Our target is a putative bacterial transcriptional regulator.

Its sequence is: MEAVREPAPVAKPARGSKKSRARSRSGIEPNNVRKLRQEAMMSKAELARRAGVSPLTIDRVEAGCPCRMDTKRKILEALGLKPSARAEVWPDIDAQS

The starting antibody Fv, numbered sequentially along its heavy chain (HC) and light chain (LC), is: VH: EVQLVQSGAEVKKPGESLRISCKGSGYNNINRYSEWVRQMPGKGLEWMGDINLFPSRKNYSPSFQGHVTISADKSISTAYLQWSSLKASDTAMYYCARREGPGGGYIEYWGQGTLVTVSS VL: DIVMTQTPLSLPVTPGEPASISCKSSQSLLYEWDGNEYLTWYLQKPGQSPQLLIYWATNRASGVPDRFSGSGSGTDFTLKISRVEAEDVGVYYCQNEFGRRYTFGQGTKLEIK

The predicted pose of the binder on its target:
Amino acid sequence: MEAVREPAPVAKPARGSKKSRARSRSGIEPNNVRKLRQEAMMSKAELARRAGVSPLTIDRVEAGCPCRMDTKRKILEALGLKPSARAEVWPDIDAQS
Amino acid sequence: EVQLVQSGAEVKKPGESLRISCKGSGYNNINRYSEWVRQMPGKGLEWMGDINLFPSRKNYSPSFQGHVTISADKSISTAYLQWSSLKASDTAMYYCARREGPGGGYIEYWGQGTLVTVSS
Amino acid sequence: DIVMTQTPLSLPVTPGEPASISCKSSQSLLYEWDGNEYLTWYLQKPGQSPQLLIYWATNRASGVPDRFSGSGSGTDFTLKISRVEAEDVGVYYCQNEFGRRYTFGQGTKLEIK
């Protein structure tokens, strides 16, 4: 959660998403990107390069910051995962429409 | 250039074990899935299962779950298909395949096939 | 599992004439995250390994002649050959690549009559 103004409170959903957000949602988006990246033996920089995003984007996603569907797609592809694995990476993804 | 070279043809008896291999080279992304496909004599293609070359993820067709083991050794870029006890009905051509392209990709490369013959 | 149904199973064709093969899936193959239909076509020539023809329903693989085209969406897909040549003989397969398990159609044997 890069955009947290204060030391991030651990108990409440952070509110940081702005213009490209899923407009009606904010807070934390739990995911397994860090776990899966580490299992694939990739550095954050490596995953960022393969996904075509900044390393800062990977940091934010791994910290649970919400991201756009396009960013999720790029990360899933960079991890070499099937489309069917998307719910394994973002467990709540089908509840977010 | 991606190349997939499979181990040679095998002639076995029912009840024997067997491991066949598929060695790849020229991979752009070691995290891609390797696939195994069976073709029984005169029949169509059957998807058996797949594995990432990092062995944290496998998937099997229900028809093959428990009958075969798919594994990999990423240090030598090799995928394996293994039977602990062969049946005559395992007589078939076995292909390995490798995905390329964005995301989960699509099968772009096929091995030459390994003919397995299981007979008394 | 997603069931893939090909028709016809046997397709005799006069050289120079068009050919069309249907593939129907029991579920949609559309991946909404990238907008692609995860349906792939292969050709297996006699005595050879399968080879990629069309990926994501409509994209010709490298080296595939433009007489081959794929179309369709959702659950209904078609492979067309605008003018069949002798080298096109073999078995054509569709495959679902959207589900967890990547099931094949039964195959369509194309022969010159």
């Amino acid at each position: 959660m890069e955009a947290v103004r204060e030391p991030a409170p651990v108990a409440k959903p952070a509110r940081g998403s702005k213009k490209s957000r899923a407009r009606s949602r904010s807070g934390i988006e739990p995911n397994n990107v860090r776990k899966l990246r580490q299992e694939a033996m990739m550095s954050k920089a490596e995953l960022a390069r393969r996904a075509g995003v900044s390393p800062l984007t990977i940091d934010r996603v791994e910290a649970g910051c919400p991201c756009r569907m396009d960013t999720k797609r790029k990360i899933l592809e960079a991890l070499g995962l099937k489309p069917s694995a998307r719910a394994e990476v973002w467990p709540d993804i089908d509840a977010q429409s | 250039e991606v190349q997939l070279v499979q181990s040679g043809a095998e002639v076995k008896k029912p009840g024997e074990s067997l491991r066949i291999s598929c060695k790849g080279s020229g991979y752009n992304n070691i995290n891609r899935y390797s696939e195994w496909v069976r073709q029984m004599p005169g029949k169509g293609l059957e998807w058996m299962g797949d594995i990432n070359l990092f062995p944290s993820r496998k998937n099997y067709s229900p028809s093959f779950q428990g009958h075969v083991t798919i594994s990999a050794d990423k240090s030598i870029s090799t995928a394996y298909l293994q039977w602990s006890s062969l049946k005559a009905s395992d007589t078939a051509m076995y292909y390995c395949a490798r995905r390329e392209g964005p995301g989960g990709g699509y099968i772009e490369y096929w091995g030459q096939g390994t003919l397995v013959t299981v007979s008394s | 599992d997603i069931v893939m149904t090909q028709t016809p199973l046997s397709l005799p064709v006069t050289p120079g004439e068009p050919a069309s093969i249907s593939c129907k899936s029991s579920q949609s193959l559309l991946y909404e995250w990238d907008g692609n239909e995860y349906l792939t076509w292969y050709l297996q020539k006699p005595g050879q390994s399968p080879q990629l023809l069309i990926y994501w329903a409509t994209n010709r693989a490298s080296g595939v002649p433009d007489r081959f085209s794929g179309s369709g969406s959702g659950t209904d897909f078609t492979l067309k050959i605008s003018r069949v040549e002798a080298e096109d003989v073999g078995v054509y397969y569709c495959q679902n690549e959207f589900g967890r398990r990547y099931t094949f159609g039964q195959g369509t044997k194309l022969e010159i009559k």

Every structure and effect that follows is computed, not measured.

The first trial combines HC S56P, R57I and G104D with LC Y38L, and the variant is predicted to associate less readily than the starting design, our template. In the template, HC Arg57 forms a salt bridge with the target's Glu88, which isoleucine cannot do, and LC Tyr38 rests on the target's Pro83. The variant's pose is uncertain, so we cannot single out a cause.

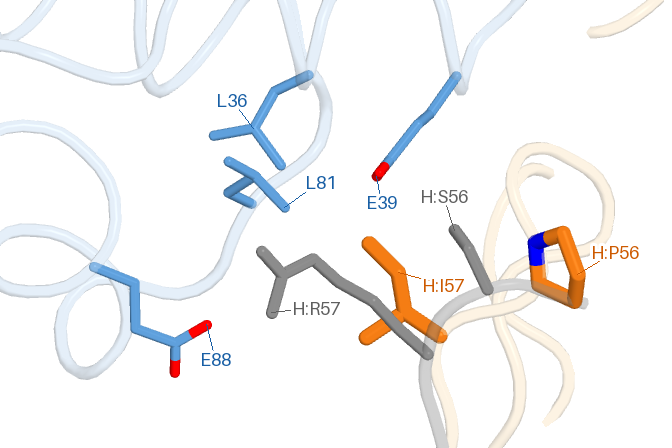
HC R57I and S56P are overlaid on the earlier pose near target Leu36, Glu39, Leu81 and Glu88, with old side chains gray, new ones orange and the target's blue. These views use one predicted model apiece and draw its polar contacts as dashes; a bond that most other predictions lack is treated as absent in the text.

Next come HC Y33G and N59K with LC Y38I and Y102R, for a predicted loss in affinity. HC Tyr33 and LC Tyr102 both lie against target Lys82. There is no reliable pose, but removing both rings and putting a positive charge beside that lysine plausibly hurts.

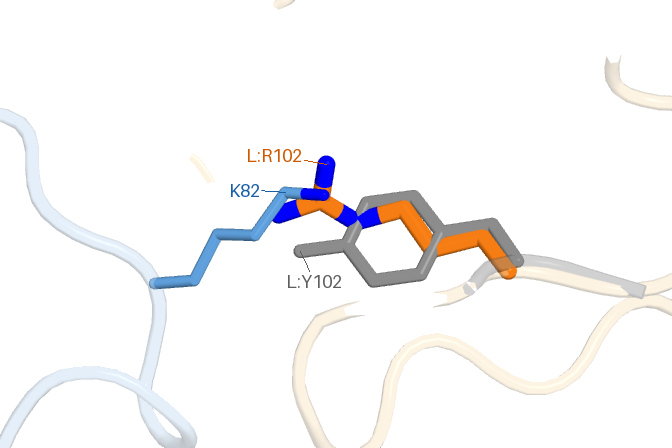
LC Y102R is overlaid on the earlier pose beside target Lys82.

HC F54L, in CDR-H2, boosts predicted binding. The phenylalanine sits against target Ala40, whereas the leucine only grazes Glu39, Ala40 and Leu79, and the pose shifts. Perhaps the smaller side chain lets the loop settle better. This becomes the template.

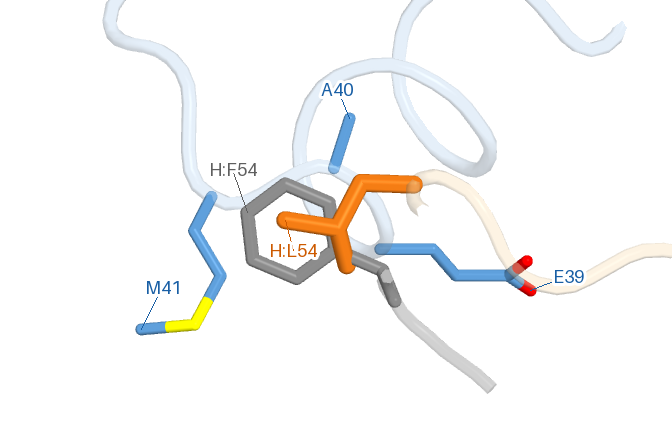
HC F54L is shown with target Glu39, Ala40 and Met41.

Carrying HC G101N and LC F98L, the modelled complex appears more stable than the template. HC Asn101 adds a hydrogen bond from CDR-H3 to target Glu77, and LC Leu98 keeps the contact with Pro83. Elsewhere, LC Glu32 gains a salt bridge to target Arg86. We cannot divide the credit, and both mutations are carried forward.

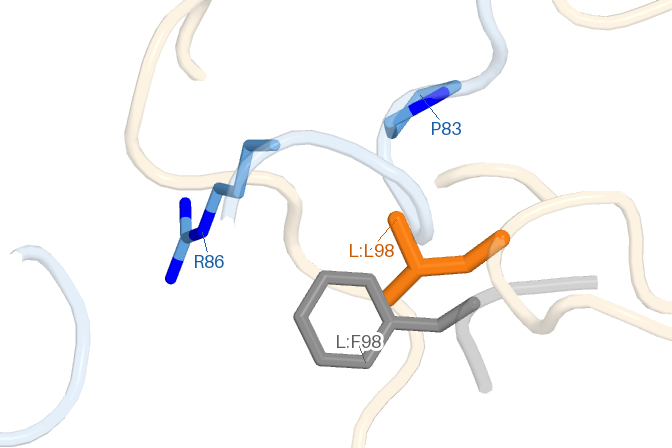
LC F98L is shown with target Pro83 and Arg86.

HC G105Q leaves the binder about equally potent at binding, by prediction. The glutamine merely brushes target Glu77, while HC Pro102 loses contact with Gly80. The template stays.

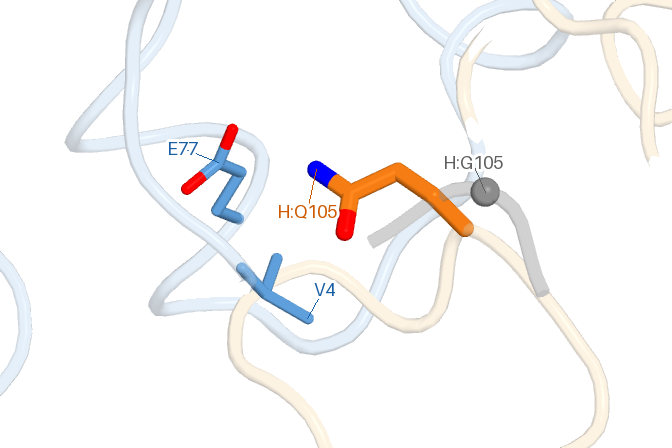
HC G105Q is shown near target Val4 and Glu77, with the old binder overlaid on the new pose.

The variant with HC N52R and LC D34P is expected to associate far less readily. HC Asn52 hydrogen-bonds to the backbone of target Gly80, whereas the arginine pairs with Glu88. LC position 34 moves from the fringe of target Arg73 onto Asp70. The binder now docks differently, so that salt bridge is no simple addition to the old interface.

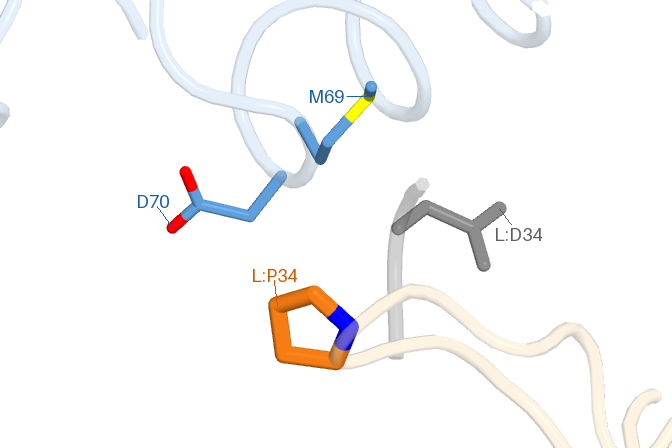
LC D34P is shown near target Met69 and Asp70, with the old binder overlaid on the new pose.

HC D50V and L54F with LC Y38R and Y102W give a large predicted loss in affinity, and no dependable pose. Valine cannot keep HC Asp50's salt bridge to target Lys82, and burying that lysine without its partner could be costly. The set also undoes the earlier leucine substitution and replaces the tyrosines against target Pro83 and Lys82.

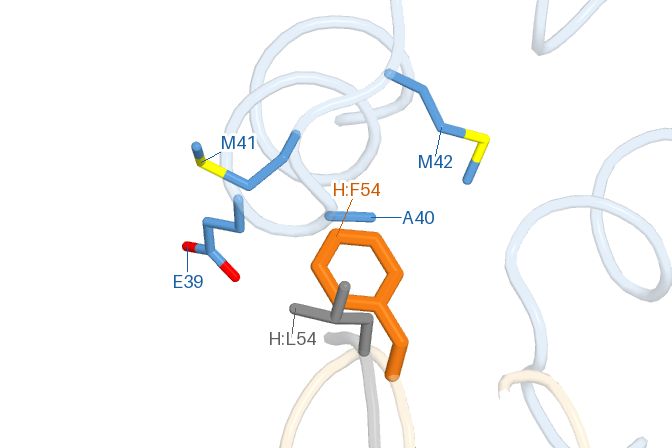
HC L54F is overlaid on the earlier pose near target Glu39, Ala40, Met41 and Met42.

Together, HC I30K and Y33E with LC W33Q and G99T sharply reduce predicted binding. LC Trp33, in CDR-L1, nestles among target Met69, Lys72, Arg73, Leu76, Arg86, Trp90 and Ile93. Polar glutamine probably suits that largely hydrophobic pocket poorly, but HC Tyr33's ring is gone too, and the variant cannot be placed with confidence.

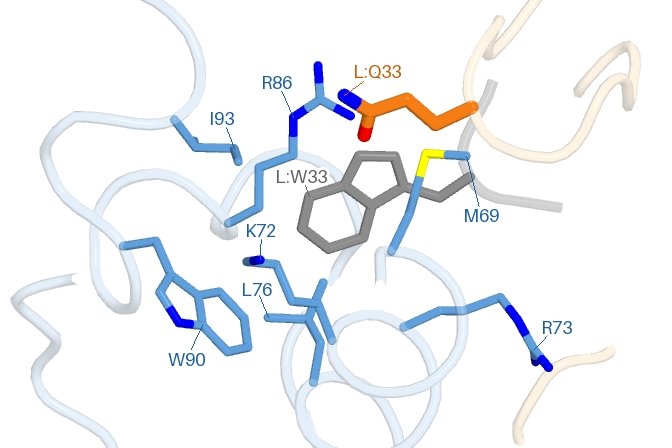
LC W33Q is overlaid on the earlier pose among target residues including Met69, Leu76, Trp90 and Ile93.

With HC R57H and LC Y31R, the computed complex appears much less stable, and its pose is unresolved. HC Arg57 bridges target Glu39 and Glu88 in the template, and histidine is shorter and mostly neutral. LC Tyr31 gives target Pro83 an aromatic face, which arginine lacks. Either loss could matter.

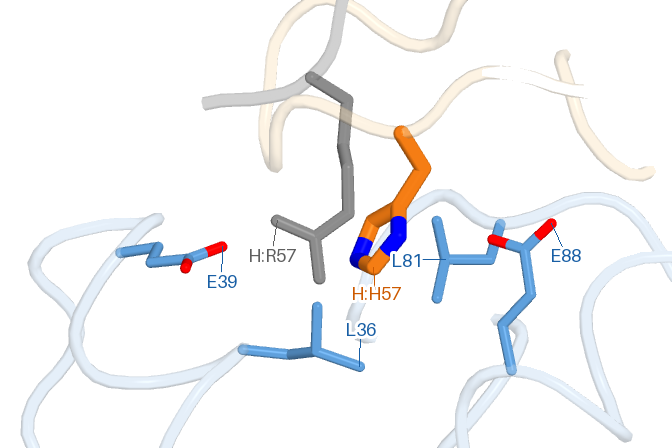
HC R57H is shown with target Leu36, Glu39, Leu81 and Glu88.

HC N31R with LC L98I is predicted to leave binding about as potent as the template's. The arginine reaches the target, where the asparagine has no lasting contact, hydrogen-bonding to the Ala40 backbone and leaning on Met42. But it also approaches the like-charged Arg50. LC Ile98 stays on target Pro83, while LC Glu32 loses its salt bridge. Gains and losses may cancel, and we keep neither mutation.

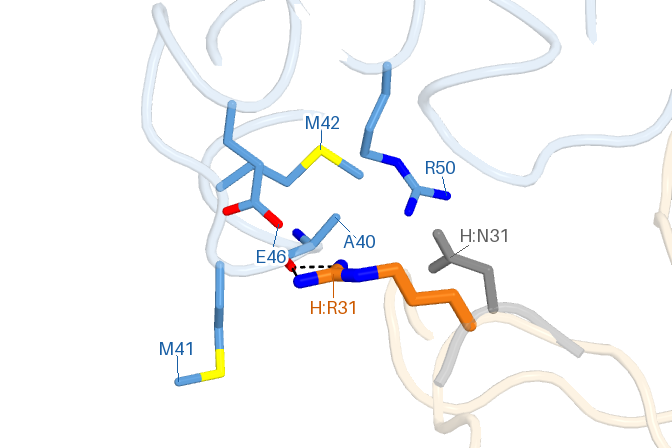
HC N31R is shown near target Ala40, Met42 and Arg50, with the old binder overlaid on the new pose.

The HC I30V variant is expected to associate about as readily as the template. The pose shifts, but neither side chain holds a contact with the target, and the isoleucine stays.

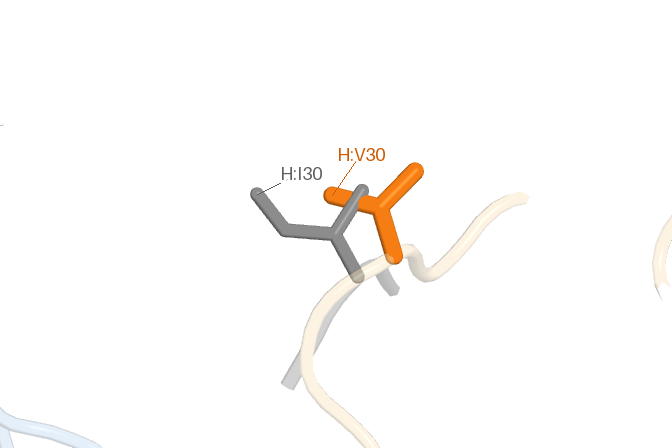
HC I30V is shown with the old binder overlaid on the new pose and no target residue close enough to draw.

HC L53M, P55V and R57L with LC W33F bring a steep drop in predicted affinity. HC Leu57 touches target Glu88 but cannot form the arginine's salt bridges. In the shifted pose, LC Phe33 keeps only Met69 of the target's pocket. HC Val55 remains near target Glu39 and Ala40, and HC Met53 makes no regular contact. Both CDR-H2 and CDR-L1 lose contacts, so the blame is unclear.

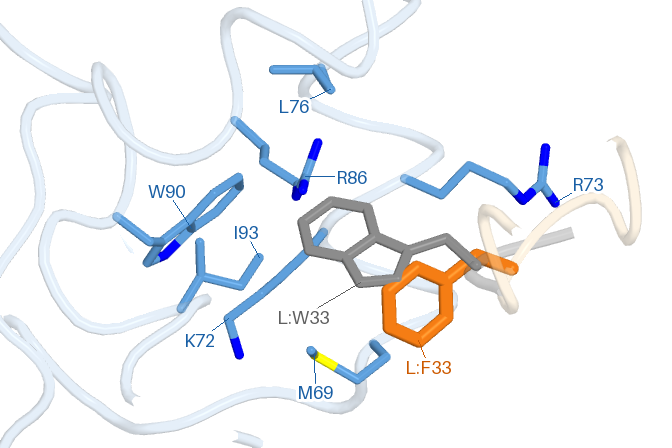
LC W33F is shown with target residues including Met69, Leu76, Trp90 and Ile93.

HC N31Y and Y33W with LC Y31N and Y102V greatly reduce predicted binding. This replaces the tyrosines flanking target Lys82 and the one on Pro83. Their shapes may matter, though no trustworthy pose emerges to show how.

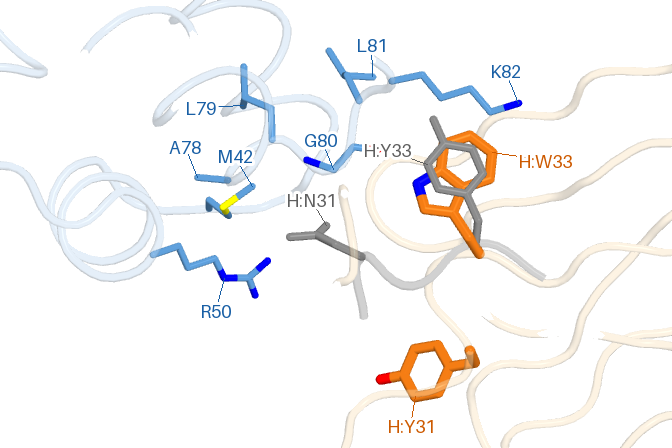
HC Y33W and N31Y are overlaid on the earlier pose near target Met42, Arg50, Leu81 and Lys82.

Carrying HC N101D, the modelled complex appears about as stable as the template. The pose shifts, and the hydrogen bond to target Glu77 fades to a glancing contact. That bond therefore seems dispensable, although the asparagine stays in the template.

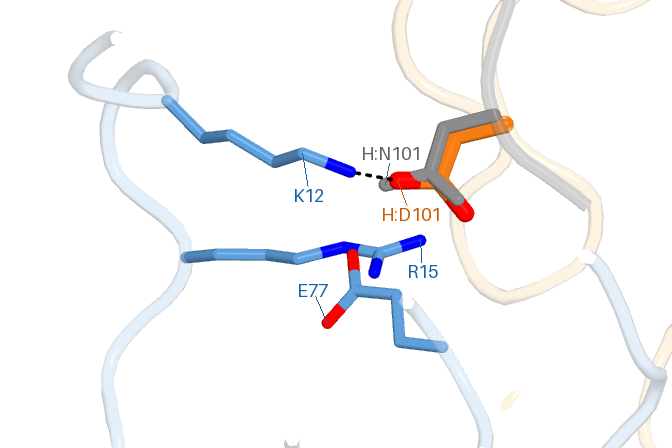
HC N101D is shown near target Lys12, Arg15 and Glu77, with the old binder overlaid on the new pose.

HC R99S, in CDR-H3, is predicted to make binding more potent. Neither residue steadily touches the target, so the effect looks indirect. HC Glu35 gains a salt bridge to target Lys82, HC Tyr33 reaches Leu81 and HC Pro55 reaches Leu36, though HC Pro102 lets go of Gly80. Removing a bulky positive residue may free HC Glu35 to receive the lysine. This is our new template.

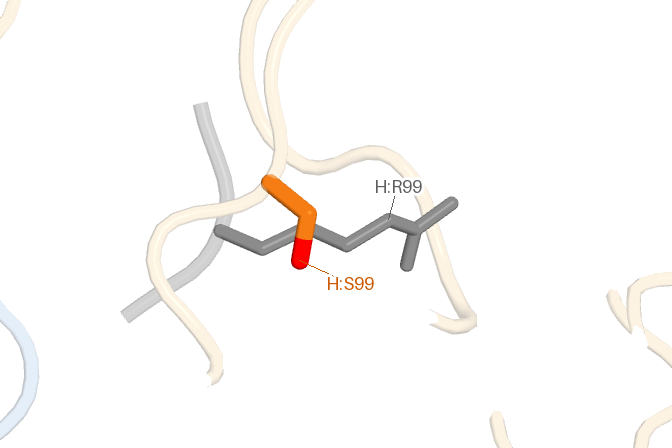
HC R99S is shown with no target residue close enough to draw.

The variant with LC Y31D and W33F is expected to associate far less readily, and it finds no convincing pose. LC Tyr31 lies across target Pro83 and Arg86, a surface that a short, charged aspartate would struggle to cover. The pocket's ring also shrinks, so this trial alone cannot separate the two.

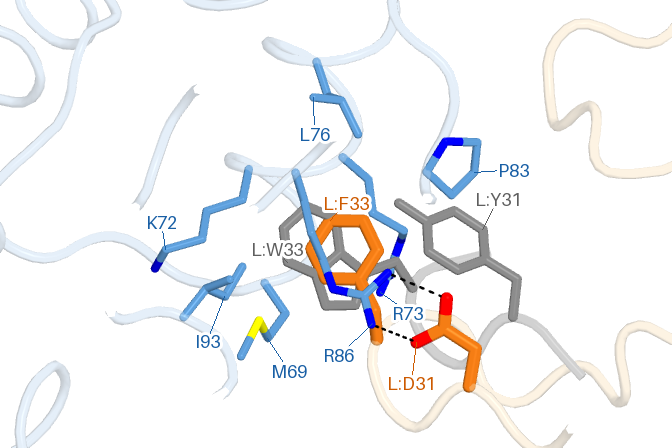
LC W33F and Y31D are shown with target residues including Met69, Leu76, Pro83 and Arg86.

LC W33F alone gives essentially no change in predicted affinity. Phenylalanine contacts the same pocket residues as tryptophan, so the smaller ring apparently suffices. That points to LC Y31D as the damaging mutation in the previous pair, at least alongside phenylalanine. The template is unchanged.

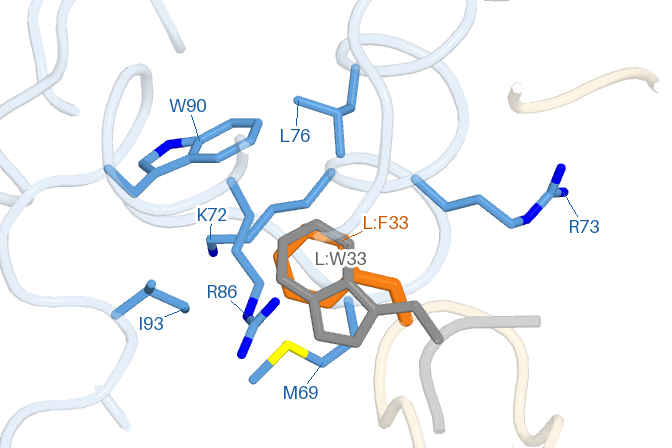
LC W33F is shown among target Met69, Lys72, Arg73, Leu76, Arg86, Trp90 and Ile93.

HC N52A and P55V with LC W33F and Y38Q boost predicted binding. HC Ala52 gives up the hydrogen bond to target Gly80, HC Val55 narrows its contacts to Leu36, and HC Leu54 gains Leu79. LC Phe33 occupies the pocket and LC Gln38 stays on target Pro83. Salt bridges to target Glu88 and Arg86 are lost, so the contacts do not readily explain the gain. All four mutations are kept.

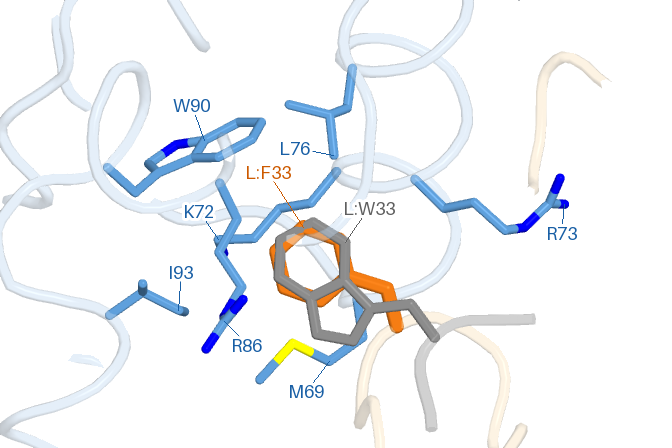
LC W33F is shown with target residues including Leu76, Arg86, Trp90 and Ile93.

That variant is the best overall, with a confidently modelled interface and far stronger predicted binding than the start. It carries HC N52A, F54L, P55V, R99S and G101N, and LC W33F, Y38Q and F98L.

Its sequence is: VH: EVQLVQSGAEVKKPGESLRISCKGSGYNNINRYSEWVRQMPGKGLEWMGDIALLVSRKNYSPSFQGHVTISADKSISTAYLQWSSLKASDTAMYYCARSENPGGGYIEYWGQGTLVTVSS VL: DIVMTQTPLSLPVTPGEPASISCKSSQSLLYEFDGNEQLTWYLQKPGQSPQLLIYWATNRASGVPDRFSGSGSGTDFTLKISRVEAEDVGVYYCQNELGRRYTFGQGTKLEIK

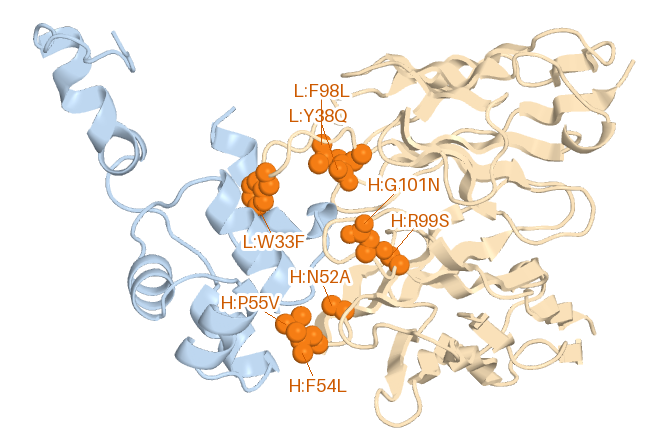
The final complex is shown with the target pale blue, the binder pale orange and side chains that differ from the start as orange spheres.

So what does this target want? The predictions favor surrounding its Lys82 with acids, HC Glu35 and Asp50, and with rings, HC Tyr33 and LC Tyr102, while keeping HC position 99 small and uncharged. They favor an aromatic at LC position 33, either tryptophan or phenylalanine, for the pocket around target Leu76 and Trp90. Over target Pro83 and Arg86 they favor LC Tyr31, with LC Gln38 and Leu98 alongside. In CDR-H2, they favor modest aliphatic side chains, HC Leu54 and Val55, against target Ala40, Leu79 and Leu36, with HC Arg57 pairing with Glu39.

They argue against replacing LC Tyr31 or HC Arg57, or disturbing the partners of target Lys82, although those mutations always come in company. And they give little reason to chase peripheral polar contacts, since an extra hydrogen bond or salt bridge does not reliably improve predicted binding.